Student: The target is a Fur family transcriptional regulator from Bacillales.

Target sequence: MNSNIIDTVIARIKERGGRVTVQRLAIINVLMRLNHPTAEEIYHFMRDDFPTLSFTTVYNTLKSLKELGVVHEHYQDERSRFEITEEAHHHFHCIKCDKLIDISPDKISLQVTPEVEEEFSPIESRVMLEGVCPACRAQNKGKP

Starting minibinder: QFNFNYMKGLLEIILDPGVPKKEKKMGVRMGARAFRGDPEAFRKFLKEELGLPEKIIEEIMKRLLKAKSLKDLEKRMWRVVVDDFPEELKKRLQ

All structures and binding outcomes here are computed predictions rather than measurements.

How does the binder fare with E23D+M30Y?

Tutor: It is predicted to bind worse. In the starting binder's second helix, E23 rests against target T21 and V22 and hydrogen-bonds to the V22 backbone, while M30 meets target V22, A26 and F50. The mutant cannot be placed reliably, and neither swap can be blamed alone.

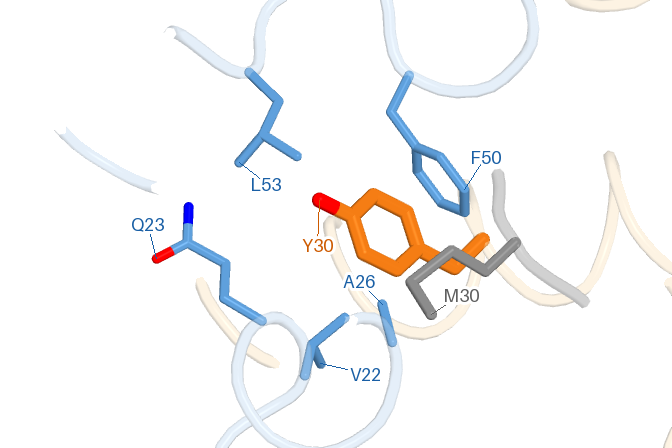
M30Y near target V22, A26 and F50, with the old side chain gray, the new one orange and target residues blue. Each close-up shows one of several predicted models, with close polar atoms joined by dashes; the text counts only contacts that most of the models share.

Student: What about M30R by itself?

Tutor: It ranks far lower, with no dependable binding arrangement. Arginine probably brings an unwelcome charge to the nonpolar patch of target V22, A26 and F50.

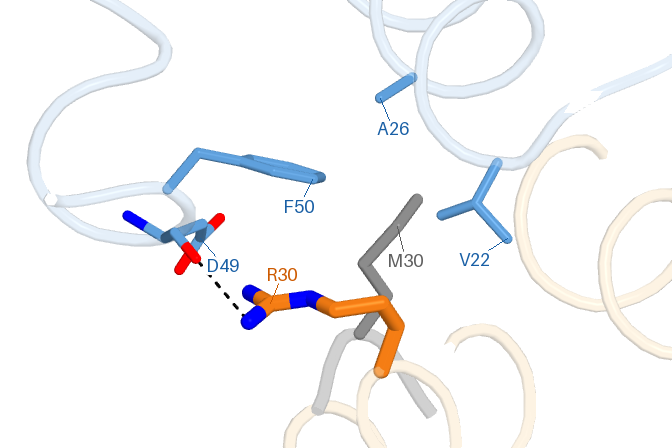
M30R beside target V22, A26, D49 and F50.

Student: And P20S, in a binder loop?

Tutor: Computed binding goes up, so this becomes the parent sequence, on which further mutants are built and against which they are judged. Neither proline nor serine steadily touches the target, and binder M30 loses contact with target V22 and A26, so the contacts don't explain the gain.

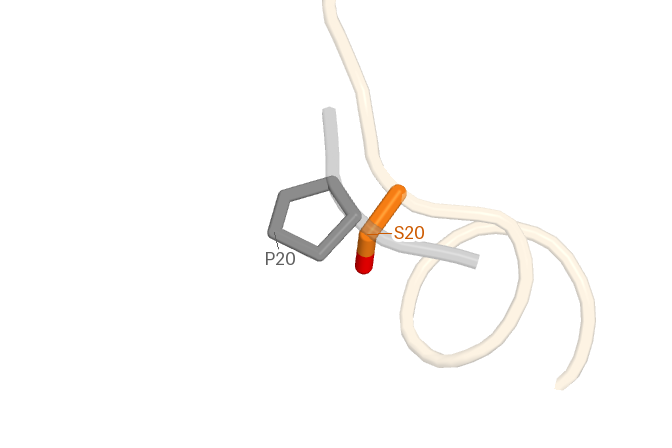
P20S, with no target residue near enough to draw.

Student: What does G27L do in the second helix?

Tutor: It scores far below the parent sequence. Glycine just grazes target V22, and with leucine no reliable complex emerges. There is probably too little room for a large side chain.

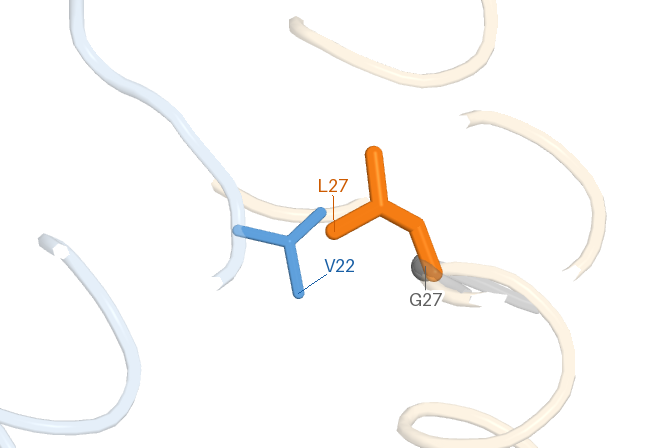
G27L overlaid on the earlier design's pose, beside target V22.

Student: How about R33K, further along that helix?

Tutor: It ranks about level, and R33 stays. Lysine keeps arginine's packing and salt bridge with target D49 but lacks its hydrogen bond to the target D48 backbone, suggesting that this bond matters little.

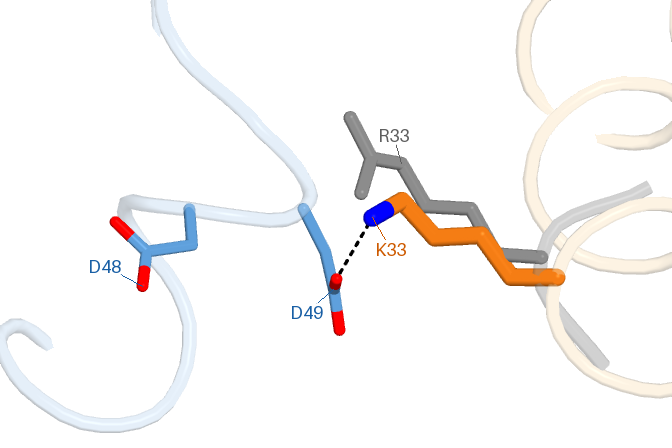
R33K with target D48 and D49.

Student: And N5L+R33Y?

Tutor: That pair is predicted to bind worse. In the first helix, binder N5 hydrogen-bonds to target D7 and the S3 backbone, whereas leucine only lies against target N2, S3 and I6. Tyrosine at 33 touches target D49 and P51 but forms no salt bridge. Either loss of polar contacts could be responsible.

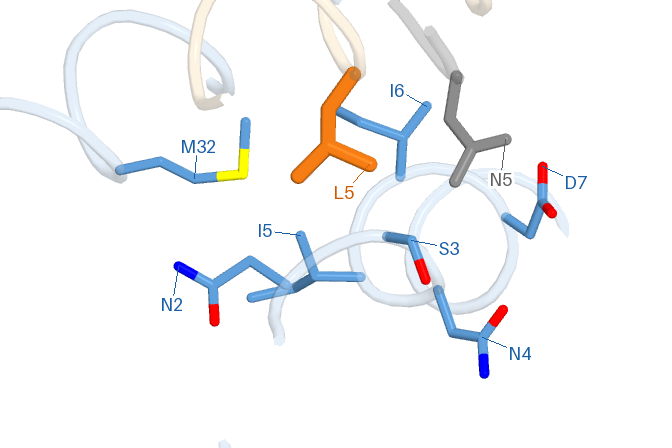
N5L near target N2, S3, I6 and D7.

Student: What happens with G9F, in the first helix?

Tutor: Computed binding goes down. Glycine skims target L25, while phenylalanine reaches target I10 and K14. Meanwhile binder I13 loses target V20, and binder E23 loses a salt bridge to target R19. The ring may nudge the binder out of position.

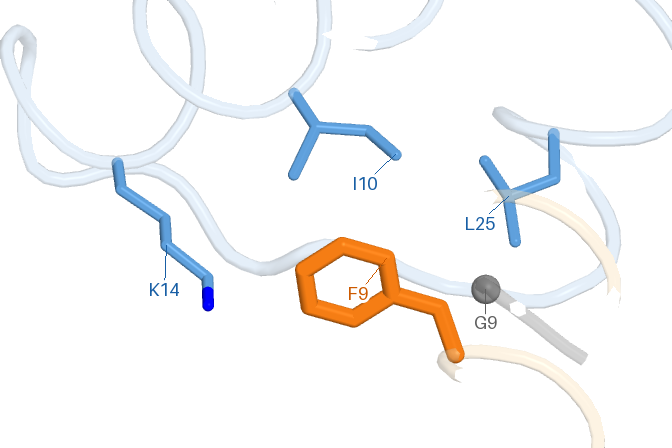
G9F among target I10, K14 and L25.

Student: Where does N5G rank?

Tutor: Far higher, and it joins P20S in the parent sequence. Glycine gives up asparagine's hydrogen bonds and only brushes target N4, I6, D7 and I10. However, binder N3 now meets target I6, and binder E12 forms a salt bridge with target K14. Removing the side chain may let the helix settle more comfortably.

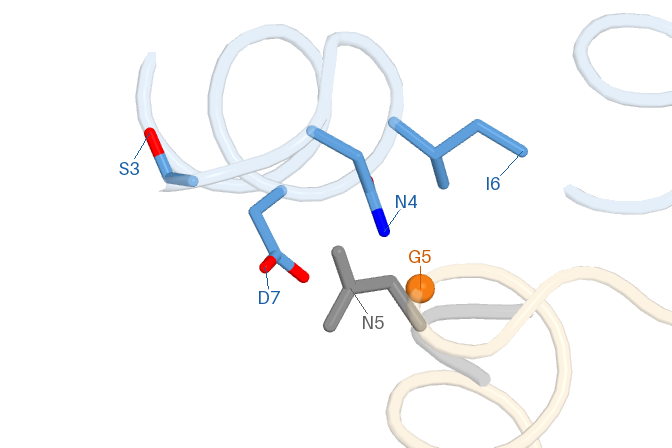
N5G beside target S3, N4, I6 and D7.

Student: What about the same swap nearby, N3G?

Tutor: This mutant is predicted to bind far worse. The loop residue loses its contact with target I6, and packing also disappears between binder E23 and target V22, and between binder R33 and target D49. Asparagine may help steady this end of the binder.

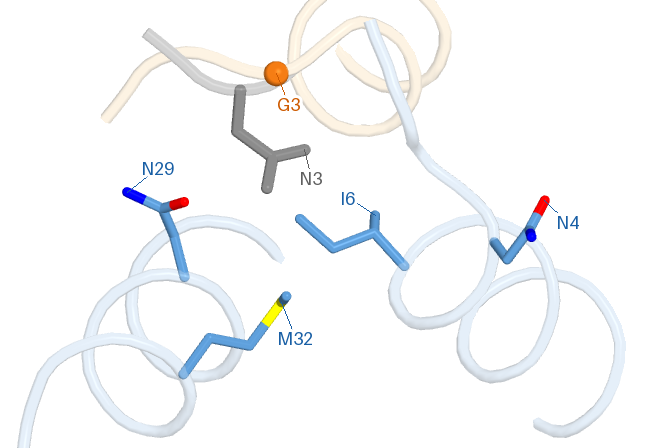
N3G near target N4, I6, N29 and M32.

Student: How does E12Y compare?

Tutor: It scores below the parent sequence. Tyrosine at this first-helix position touches and hydrogen-bonds to target K14, but the salt bridge is gone. A negative charge seems the better partner for that lysine.

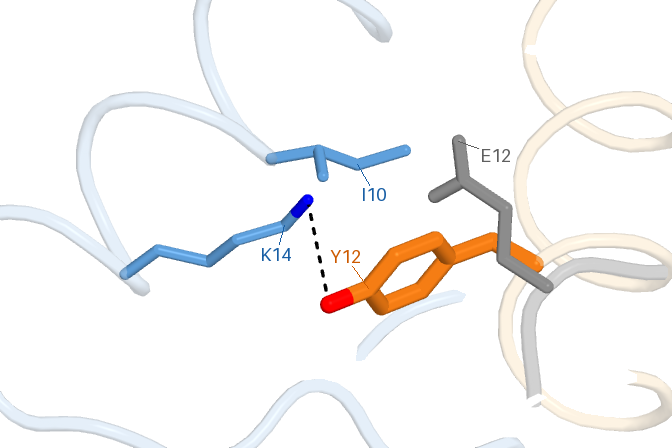
E12Y with target I10 and K14.

Student: And G9L?

Tutor: Computed binding drops sharply. Leucine presses against target I10 and L25, which glycine only skims, but binder N3, E12 and I13 lose contacts with target I6, K14 and T21, respectively. As with phenylalanine, bulk here seems to gain local contact at its neighbors' expense.

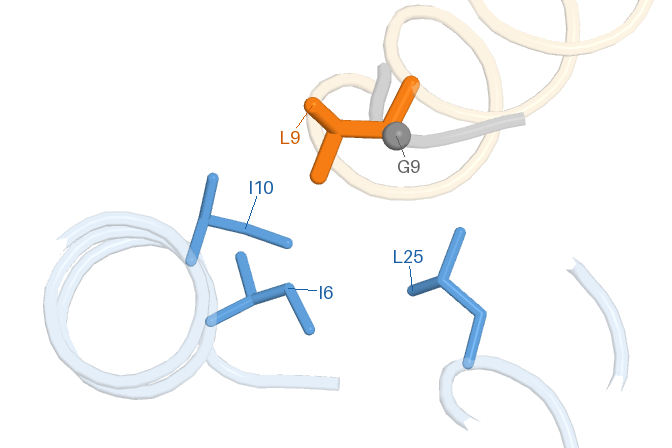
G9L among target I6, I10 and L25.

Student: What does L10Y do next door?

Tutor: It ranks far lower. Both side chains lie against target L25, but binder Y6 picks up contacts while binder N3 and E23 lose packing with target I6 and V22. The larger ring may shift how the helix sits.

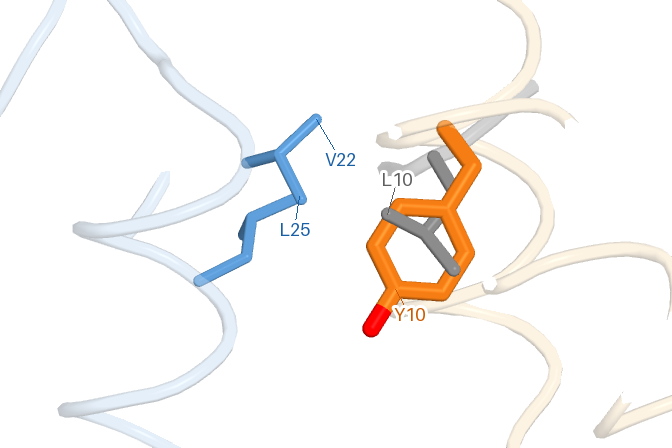
L10Y beside target V22 and L25.

Student: And L10R?

Tutor: That also scores far below the parent sequence. Arginine hardly reaches target L25, and the salt bridges to target K14 and D49 disappear. A charged side chain is probably a poor match for this hydrophobic spot.

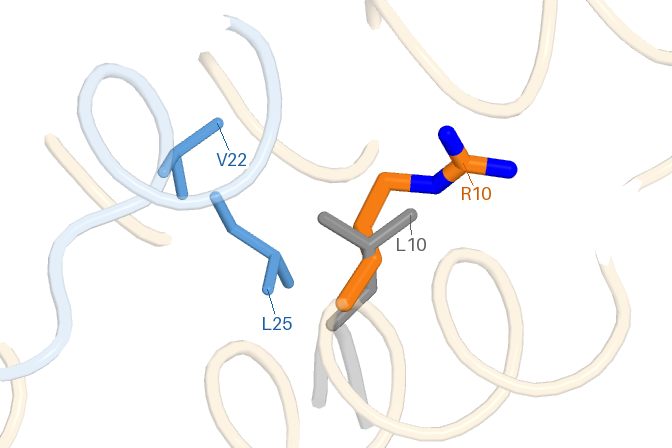
L10R beside target V22 and L25.

Student: How does I13D fare?

Tutor: It is predicted to bind far worse. From the first helix, isoleucine covers target V20, T21 and V22; with aspartate, the binder's placement becomes uncertain. Burying a short, charged group against that largely nonpolar surface is likely costly.

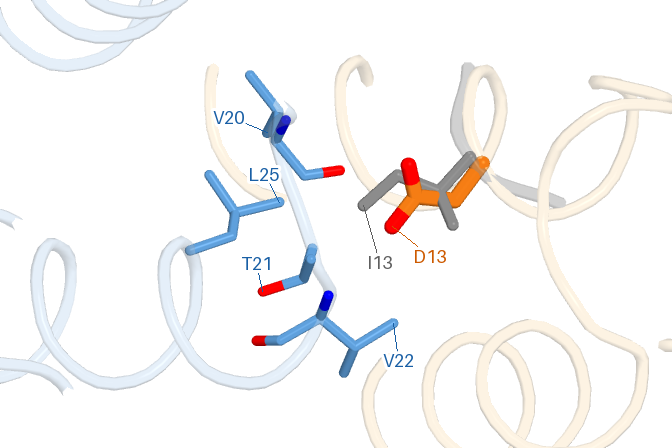
I13D overlaid on the earlier design's pose, near target V20, T21, V22 and L25.

Student: What about M30A+A34L, in the second helix?

Tutor: It scores above the parent sequence, and both swaps are carried forward. Alanine keeps methionine's contact with target F50, while position 34 has no lasting target contact before or after. Binder Y6 gains target A26, and binder L10 gains target V22. Binder R33 trades its salt bridge with target D49 for a backbone hydrogen bond, and the contacts of binder N3 and E12 are lost. Snugger hydrophobic packing may outweigh those losses, but neither swap can take the credit alone.

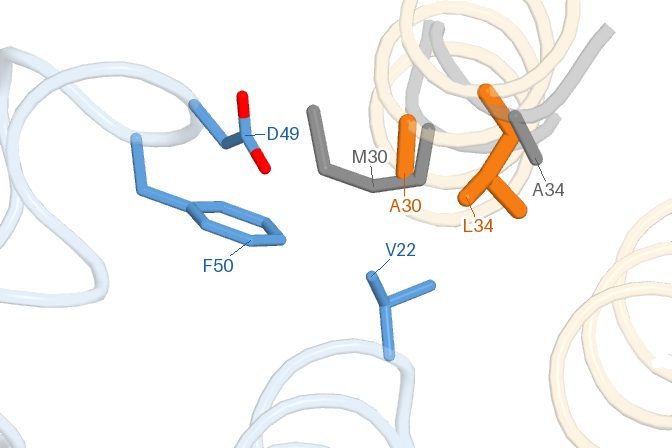
M30A+A34L near target V22, D49 and F50.

Student: And E49A, in the binder's third helix?

Tutor: Computed binding is essentially unchanged, so E49 stays. Glutamate sits near the like-charged target D7, and alanine makes no steady contact. Any relief from repulsion may be small, or offset as binder A30 loses target F50 and binder R33 loses its hydrogen bond.

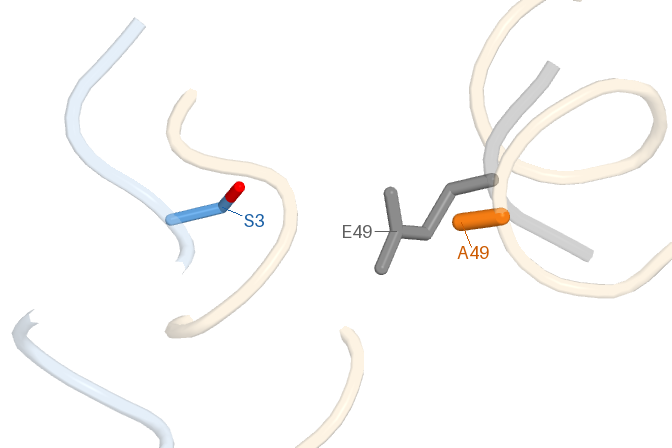
E49A with target S3.

Student: Where does G5T land?

Tutor: It ranks lower. Threonine sits against target I6 and D7, which glycine only brushes. Together with the asparagine comparison, this suggests that leaving space here is worth more than adding contact.

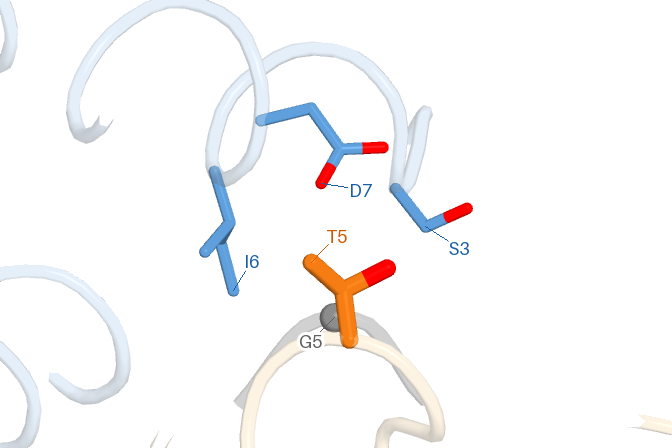
G5T beside target S3, I6 and D7.

Student: What does L10Y do in the current parent sequence?

Tutor: Again it is predicted to bind far worse. Tyrosine keeps leucine's contacts with target V22 and L25, but binder Y6 leaves target A26, gaining target I6 and a hydrogen bond to the N29 backbone. In both backgrounds, the ring seems to displace its neighbor.

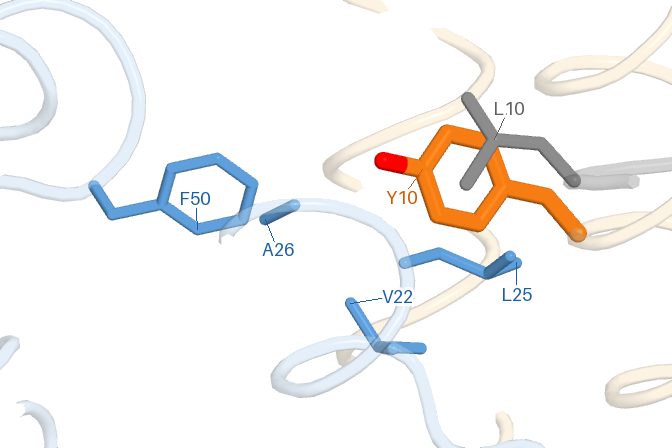
L10Y among target V22, L25, A26 and F50.

Student: And Y6P?

Tutor: Computed binding falls steeply. Tyrosine lies across target L25, A26 and N29, and the mutant finds no convincing placement. Proline removes the ring and may also distort the first helix.

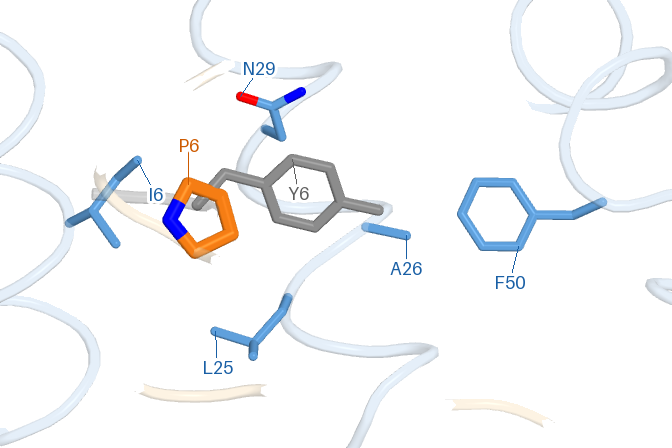
Y6P near target I6, L25, A26 and N29.

Student: Which design ranks highest overall?

Tutor: The one carrying N5G+P20S+M30A+A34L. It is predicted to bind far better than the start, with a confidently modelled interface.

Its sequence: QFNFGYMKGLLEIILDPGVSKKEKKMGVRAGARLFRGDPEAFRKFLKEELGLPEKIIEEIMKRLLKAKSLKDLEKRMWRVVVDDFPEELKKRLQ

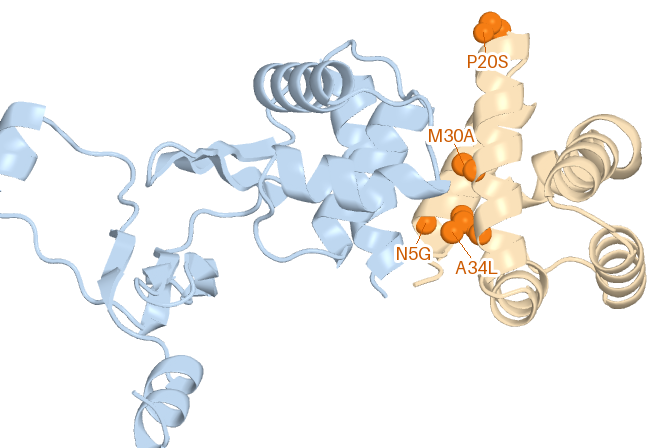
The final complex, with the target pale blue, the binder pale orange and side chains that differ from the start as orange spheres.

Student: So what does this target want from a binder?

Tutor: The predictions favor a close, largely hydrophobic fit around target V22 and L25. On the binder, that means aromatic Y6 and aliphatic L10 and I13, with M26 against target V22 and Q23, and E23 hydrogen-bonding to the target V22 backbone. Alanine at binder 30, accompanied by L34, is enough to meet target F50.

At the edges, they favor arginine or lysine at binder 33, facing target D49. They also prefer binder N3 to glycine, E12 to tyrosine and S20 to proline, although none of these holds a steady contact in the final complex.

Glycine does best at binder 5, 9 and 27, where the target seems to leave little room. The predictions argue against bulk at those sites, charge at 10, 13 or 30, tyrosine at 10 and proline at 6.